# Minibinder variants against a predicted bacterial transcriptional regulator

A lone tryptophan sits among the tyrosines, lysines and aliphatic side chains of a mostly helical site on the target, a predicted transcriptional regulator from bacteria. The binder is a 63-residue miniprotein that lays two helices against this site.

Target sequence: MQMETITENQKVKVAKKIKKMFGHLDPKFEEYCPIRDVMALASDKWSILIILYLGYFPVIRFNKLKKYVYGISSKVLSERLKNLEADGYIFRKMYPEVPVRVEYGLTDFGHSYLQKLIELTEWVNDYSDVIMRNRKNYKQSI

Starting binder: QSKEEQLMELSKRFNYEMDQIFGGDGEDEEDEESEAAKEAAKFLAAALAILSFMRGMRRILNQ

Folding the sequences together gives this model.
């Protein structure tokens, strides 16, 4: 069970972090708001599937990734891979073979992002268990 | 059914769930605050879809 009460010291630290994150950003100057872009990544089903598969399979060729990311076109897959590479989530490695072999993998930043994503889902999972237990106990008291 | 076929079916379910969360009409509102609230709610739903996918992947690959 990882459900723990946040201490008063931790609440102050979180509040300071929030102020620091948003204290430099004027909402009028959105050029400095990469937080929205990072959070929006979780809403793009293609990018999330790519990251999840690359998290489990350390390197994957384009055609294998296309097979696993069910229903994606080659054009869309190529576009998403370019965007993820440009933002530093993945690397692309080309081997000058005949035919050319191209492999993709997560960078250290990509792994860090994935780890935070996993931590969030695990927290939700742990909290869900607590809710179900509380609901069961409440129903038995009536 | 092979592990690869099971993974492809799992991805298909994830795609469907994400389409249900984000596949709405893009012109419902232009208010930036309303869009931010809608996006925040969608992120939570997406986290639950991701959890379901990860649990399925773990189950398939640990067979």
């Amino acid at each position: 069970m990882q459900m723990e009460t946040i201490t008063e010291n931790q609440k102050v630290k979180v509040a300071k972090k929030i102020k620091k994150m948003f204290g430099h950003l004027d909402p009028k100057f959105e050029e400095y708001c990469p937080i929205r872009d990072v959070m929006a990544l979780a809403s793009d089903k293609w990018s999330i599937l790519i990251i999840l598969y690359l998290g489990y399979f350390p390197v994957i060729r384009f055609n294998k990734l296309k097979k696993y990311v069910y229903g994606i076109s080659s054009k869309v897959l190529s576009e998403r891979l370019k965007n993820l590479e440009a933002d530093g989530y993945i690397f692309r490695k080309m081997y000058p073979e005949v035919p050319v072999r191209v492999e993709y993998g997560l960078t250290d930043f990509g792994h860090s992002y994935l780890q935070k994503l996993i931590e969030l889902t695990e927290w939700v999972n742990d909290y869900s268990d607590v809710i179900m237990r509380n609901r069961k106990n409440y129903k038995q008291s009536i | 059914q092979s592990k690869e076929e099971q993974l492809m079916e799992l991805s298909k379910r994830f795609n469907y769930e994400m389409d249900q969360i984000f596949g709405g009409d893009g012109e419902d509102e232009e208010d930036e605050e309303s869009e931010a609230a809608k996006e925040a709610a969608k992120f939570l739903a997406a986290a639950l879809a991701i959890l379901s996918f990860m649990r399925g992947m773990r189950r398939i690959l640990n067979q």

All structures and outcomes here are computed, with each effect judged at a predicted interface rather than measured. Each variant is made from and compared with the working design, meaning the best so far, and its replacements are kept only if it ranks higher.

## 1. R55Q

Binder R55, on helix 2, hydrogen-bonds to target N125. With glutamine in its place, predicted binding is essentially unchanged. Q55 forms no lasting contact, which suggests that the hydrogen bond contributes little.

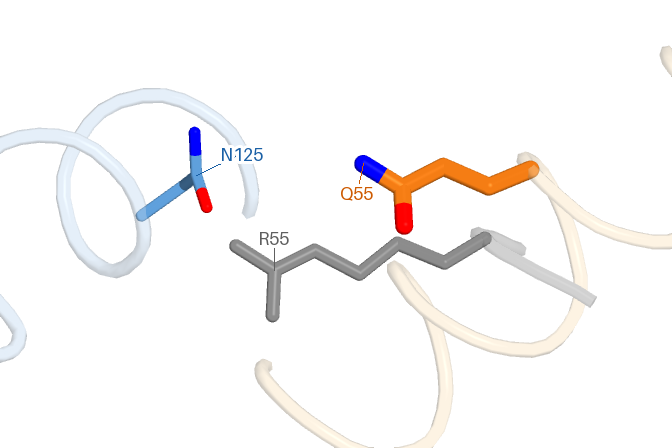
R55Q beside target N125, with the old side chain in gray, the new one in orange and the target in blue. Dashes in these pictures mark polar contacts in a single prediction; the text counts only contacts that most of the models share.

## 2. E32D + I60L

Both replacements fall on binder helix 2, at positions with no consistent target contact. The variant ranks lower. It cannot be placed reliably on the target, and the contacts do not explain why.

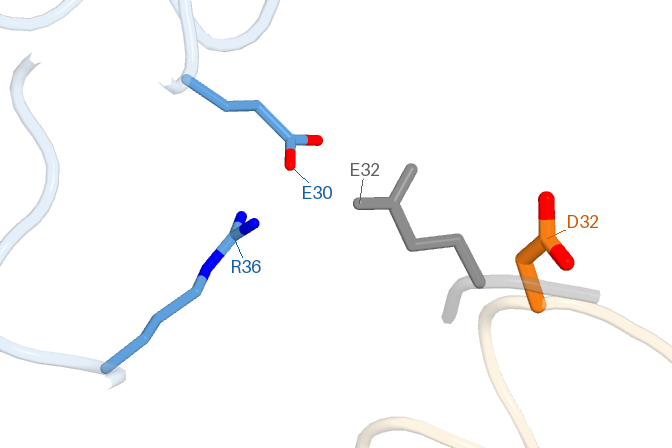
E32D, overlaid on the working design's pose, with target E30 and R36.

## 3. D19E + L61R

D19 on binder helix 1 lies against target K45 in a salt bridge, while L61 on helix 2 rests on target Y56. Together, the replacements are predicted to impair binding. The resulting pose is uncertain. A longer acid may misalign the salt bridge, or arginine may suit the tyrosine less well than leucine does.

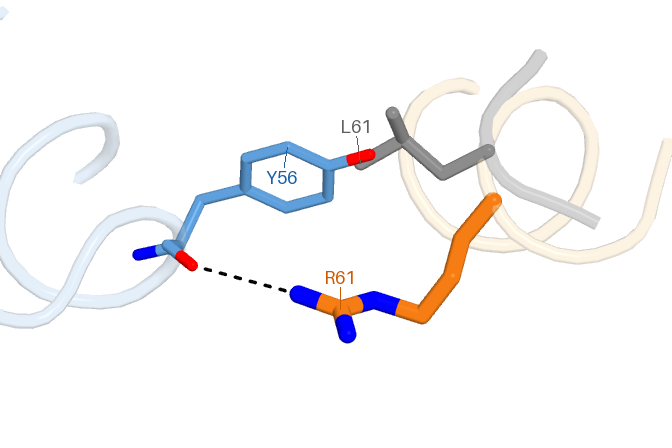
L61R next to target Y56.

## 4. K12Q + F43S

Binder K12, on helix 1, leans on target Y70, and F43, on helix 2, grazes target M39 and S43. This variant is inferior by the score. No dependable pose emerges. Shortening either side chain could remove useful nonpolar surface, but the pair does not show which matters.

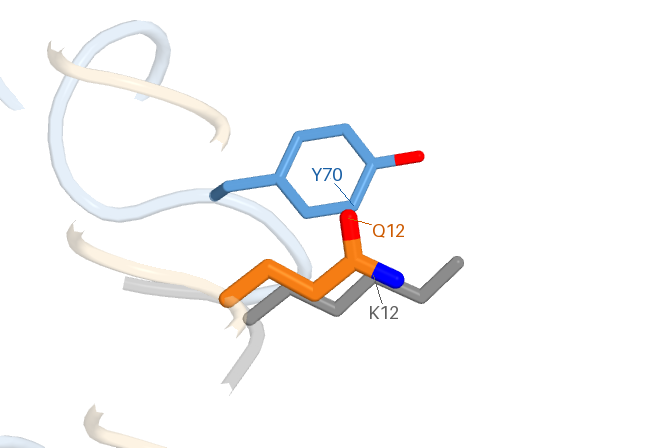
K12Q next to target Y70.

## 5. S11T + I50M

S11 on binder helix 1 hydrogen-bonds to target Y53 and the backbone of Y68. I50 on helix 2 sits against target I48, L117 and T121. The variant ranks about level with the working design.

T11 keeps the bond to Y53 and trades the backbone bond for packing against target L49, V69 and Y70. M50 exchanges target T121 for A42. Gains and losses may cancel, and neither replacement is kept.

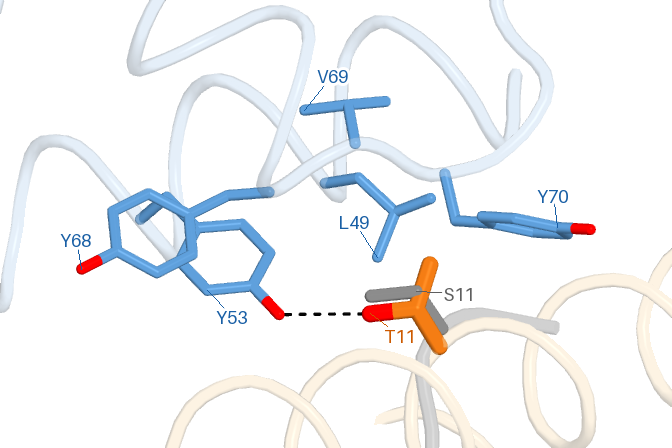
S11T among target L49, Y53, Y68, V69 and Y70.

## 6. S11M

Methionine replaces the same binder serine, the hydrogen-bond partner of target Y53 and Y68. Predicted binding is sharply reduced, and the binder has no well-defined placement. Threonine is small and retains a hydroxyl, whereas methionine probably both crowds this spot and forfeits its hydrogen bonds.

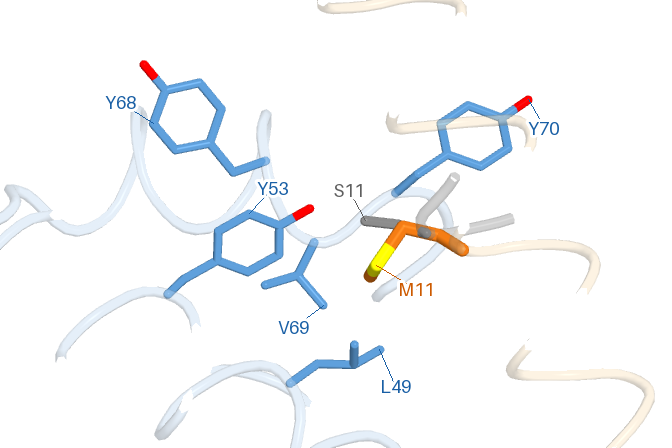
S11M among target L49, Y53, Y68, V69 and Y70.

## 7. K12R

Binder K12, which lies against target Y70, becomes arginine. Predicted binding stays much the same. R12 makes the same contact, so either long, positive side chain seems able to rest along the ring.

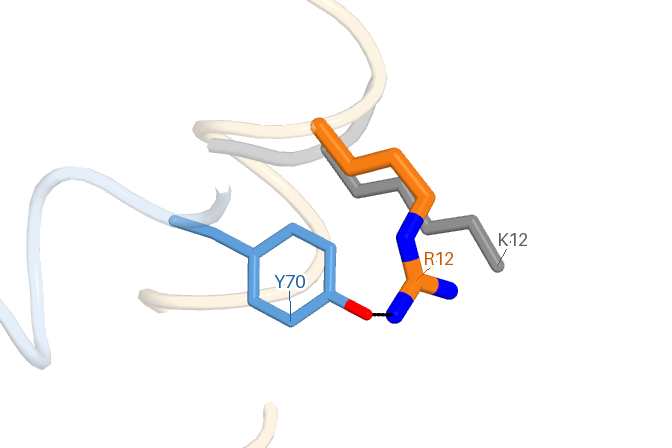
K12R beside target Y70.

## 8. F43L

Leucine replaces binder F43, which only brushes target M39 and S43. The ranking hardly moves, and the starting binder remains the working design. L43 has no persistent target contact, so the ring's light touch appears dispensable, at least when the position stays hydrophobic.

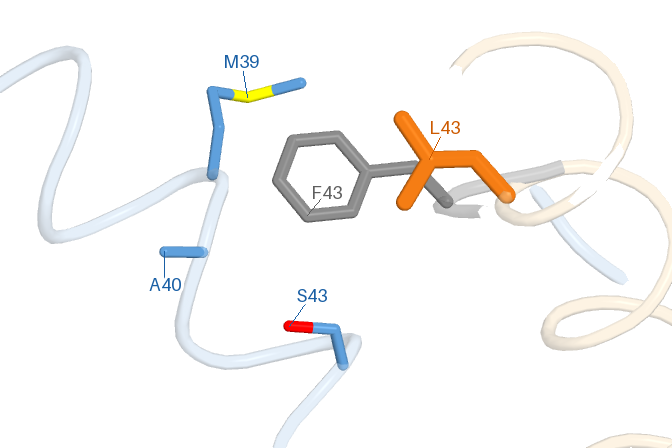
F43L near target M39, A40 and S43.

## 9. F14M

F14, on binder helix 1, presses against target K45, I48 and L49. The methionine variant ranks far lower. Its pose is unresolved, but a thin, flexible chain plausibly cannot cover this largely nonpolar patch as a broad, rigid ring does.

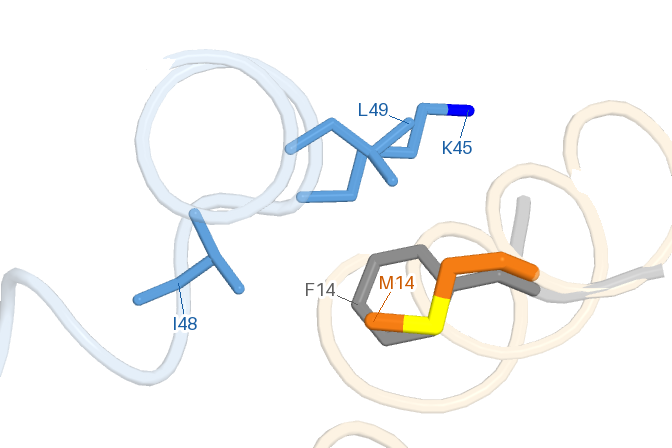
F14M, overlaid on the working design's pose, with target K45, I48 and L49.

## 10. A47L

A47, on binder helix 2, scarcely reaches target L120 and T121. Leucine here is predicted to improve binding greatly, and the variant becomes the working design.

L47 settles against both residues, probably filling space that alanine's methyl group leaves empty and burying more nonpolar surface. Binder F43 also comes to rest on target L120, while binder D19 and L51 lose their packing against target K45 and T121, respectively.

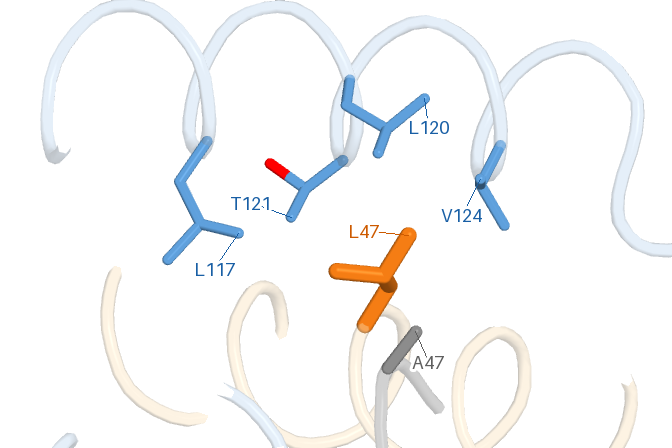
A47L facing target L117, L120, T121 and V124.

## 11. F14Q + F53V

Binder F14 covers target K45, I48 and L49, and F53 on helix 2 covers target L49, L52 and Y53. With both replaced, the variant is far inferior by the score. It finds no reliable position on the target. Exchanging the rings for a polar side chain and a small one likely hollows out the hydrophobic center, though their shares of the loss cannot be separated.

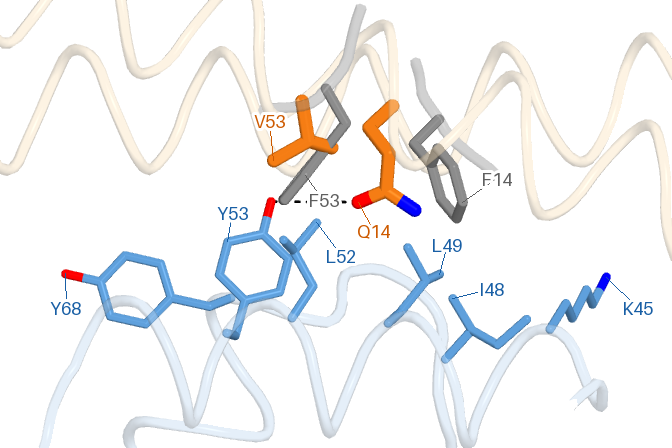
F14Q + F53V with target K45, I48, L49, L52, Y53 and Y68.

## 12. F53L

Binder F53 alone changes, putting leucine where the ring meets target L49, L52 and Y53. Predicted binding is greatly reduced.

L53 still touches the leucines but loses Y53. New packing elsewhere, of binder L51 and M54 on target T121 and binder M57 on target L52, does not compensate. Hydrophobicity alone seems insufficient here, and the ring's reach or its aromatic contact with Y53 probably matters.

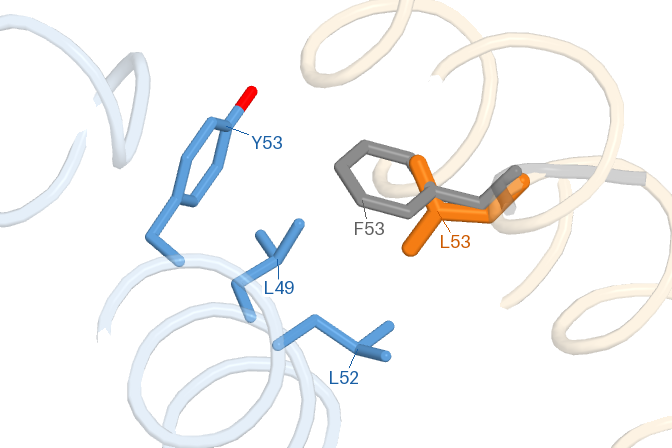
F53L against target L49, L52 and Y53.

## 13. R58L

R58, toward the end of binder helix 2, makes only glancing contact with target Y56. The leucine variant ranks lower.

L58 does lie against Y56, and binder L51 picks up target T121, but binder L7 loses target F57. A small shift of the binder might cost more than the new packing returns, though the contacts do not settle this.

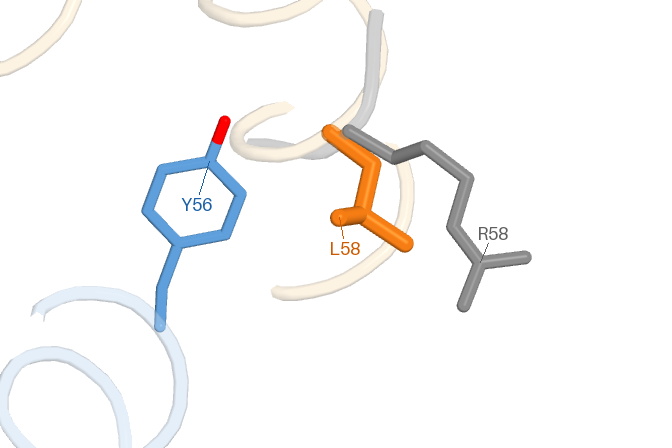
R58L beside target Y56.

## 14. I50T

In the working design, binder I50 nestles among target I48, L52 and T121. Threonine is predicted to impair binding severely.

T50 retains only L52. Binder N15 also slips off target K45, while binder L51 gains T121. Since methionine is tolerated here alongside S11T, the likely problem is a shorter, polar side chain in nonpolar surroundings.

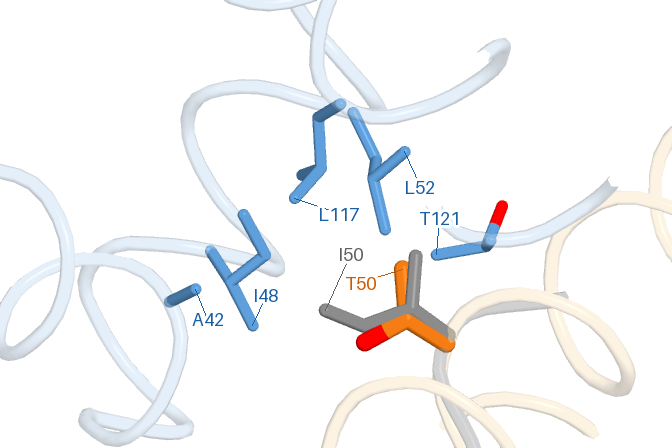
I50T among target A42, I48, L52, L117 and T121.

## 15. N15L

N15, on binder helix 1, touches target K45 and hydrogen-bonds to the backbone of Y70. The leucine variant is superior by the score, so N15L joins A47L in the working design.

L15 gives up the hydrogen bond and fits against target K45, W46, L49 and Y70. Binder L51 gains target T121, while binder L7 and F14 lose packing with target Y53 and K45, respectively. Burying leucine beside the tryptophan and tyrosine is probably worth more than a hydrogen bond that water could also supply.

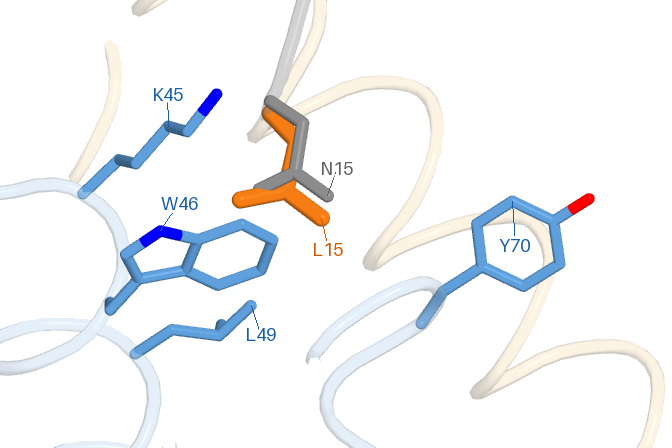
N15L among target K45, W46, L49 and Y70.

## 16. M8I + L51R

M8 on binder helix 1 rests on target K67, and L51 on helix 2 contacts target T121 and N125. Predicted binding is improved, and both replacements are kept.

I8 holds K67 and adds Y70, while R51 touches only N125. Isoleucine may cover the tyrosine better, or arginine may suit a polar edge of the site, but neither is tested alone.

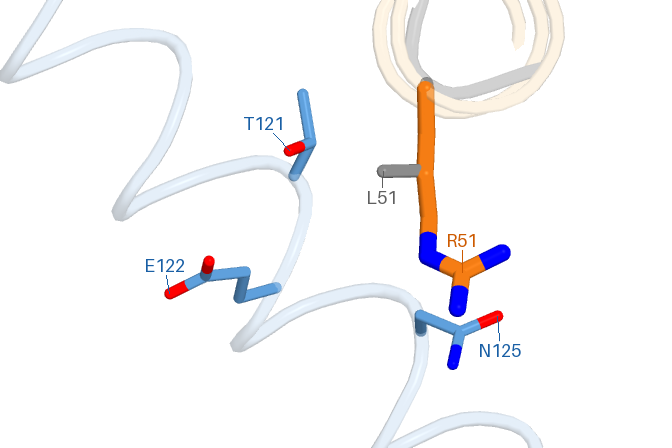
L51R near target T121, E122 and N125.

## The resulting design

The best design overall carries M8I + N15L + A47L + L51R. It ranks far higher than the start, and its interface is predicted with confidence.

Final binder: QSKEEQLIELSKRFLYEMDQIFGGDGEDEEDEESEAAKEAAKFLAALLAIRSFMRGMRRILNQ

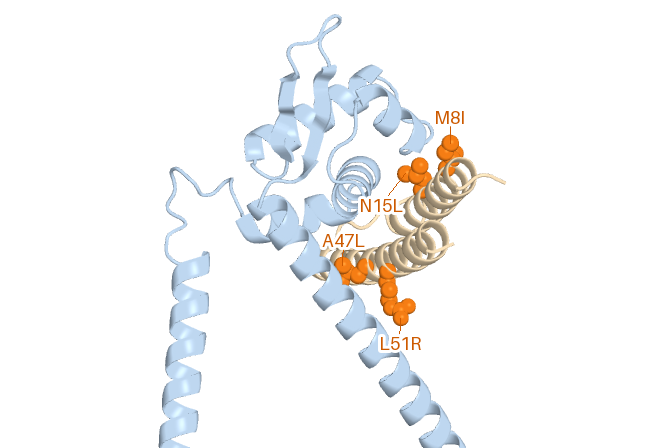
The whole final complex, with the target in pale blue, the binder in pale orange and side chains that differ from the start as orange spheres.

## What this target wants

The predictions favor a well-filled hydrophobic center. Phenylalanines at binder positions 14 and 53 and a sizeable nonpolar residue at 50 cover the target helix bearing I48, L49, L52 and Y53. Leucine at binder position 47 extends this surface to target L117, L120 and T121, and leucine at 15 extends it to target W46 and Y70.

Around that center, they favor a small hydroxyl side chain at binder position 11 and accept lysine or arginine at 12. Binder I8 and R51 are favored as a pair. The modelled salt bridges, from binder E4 to target K64 and K67 and from binder D19 to target K45, persist, although their individual worth is untested.

The predictions argue against removing the ring at binder position 14 or 53, putting a long nonpolar chain at 11, or making 50 small and polar. They also disfavor leucine at 58, so extra hydrophobic bulk is best placed where it fills a gap beside the center.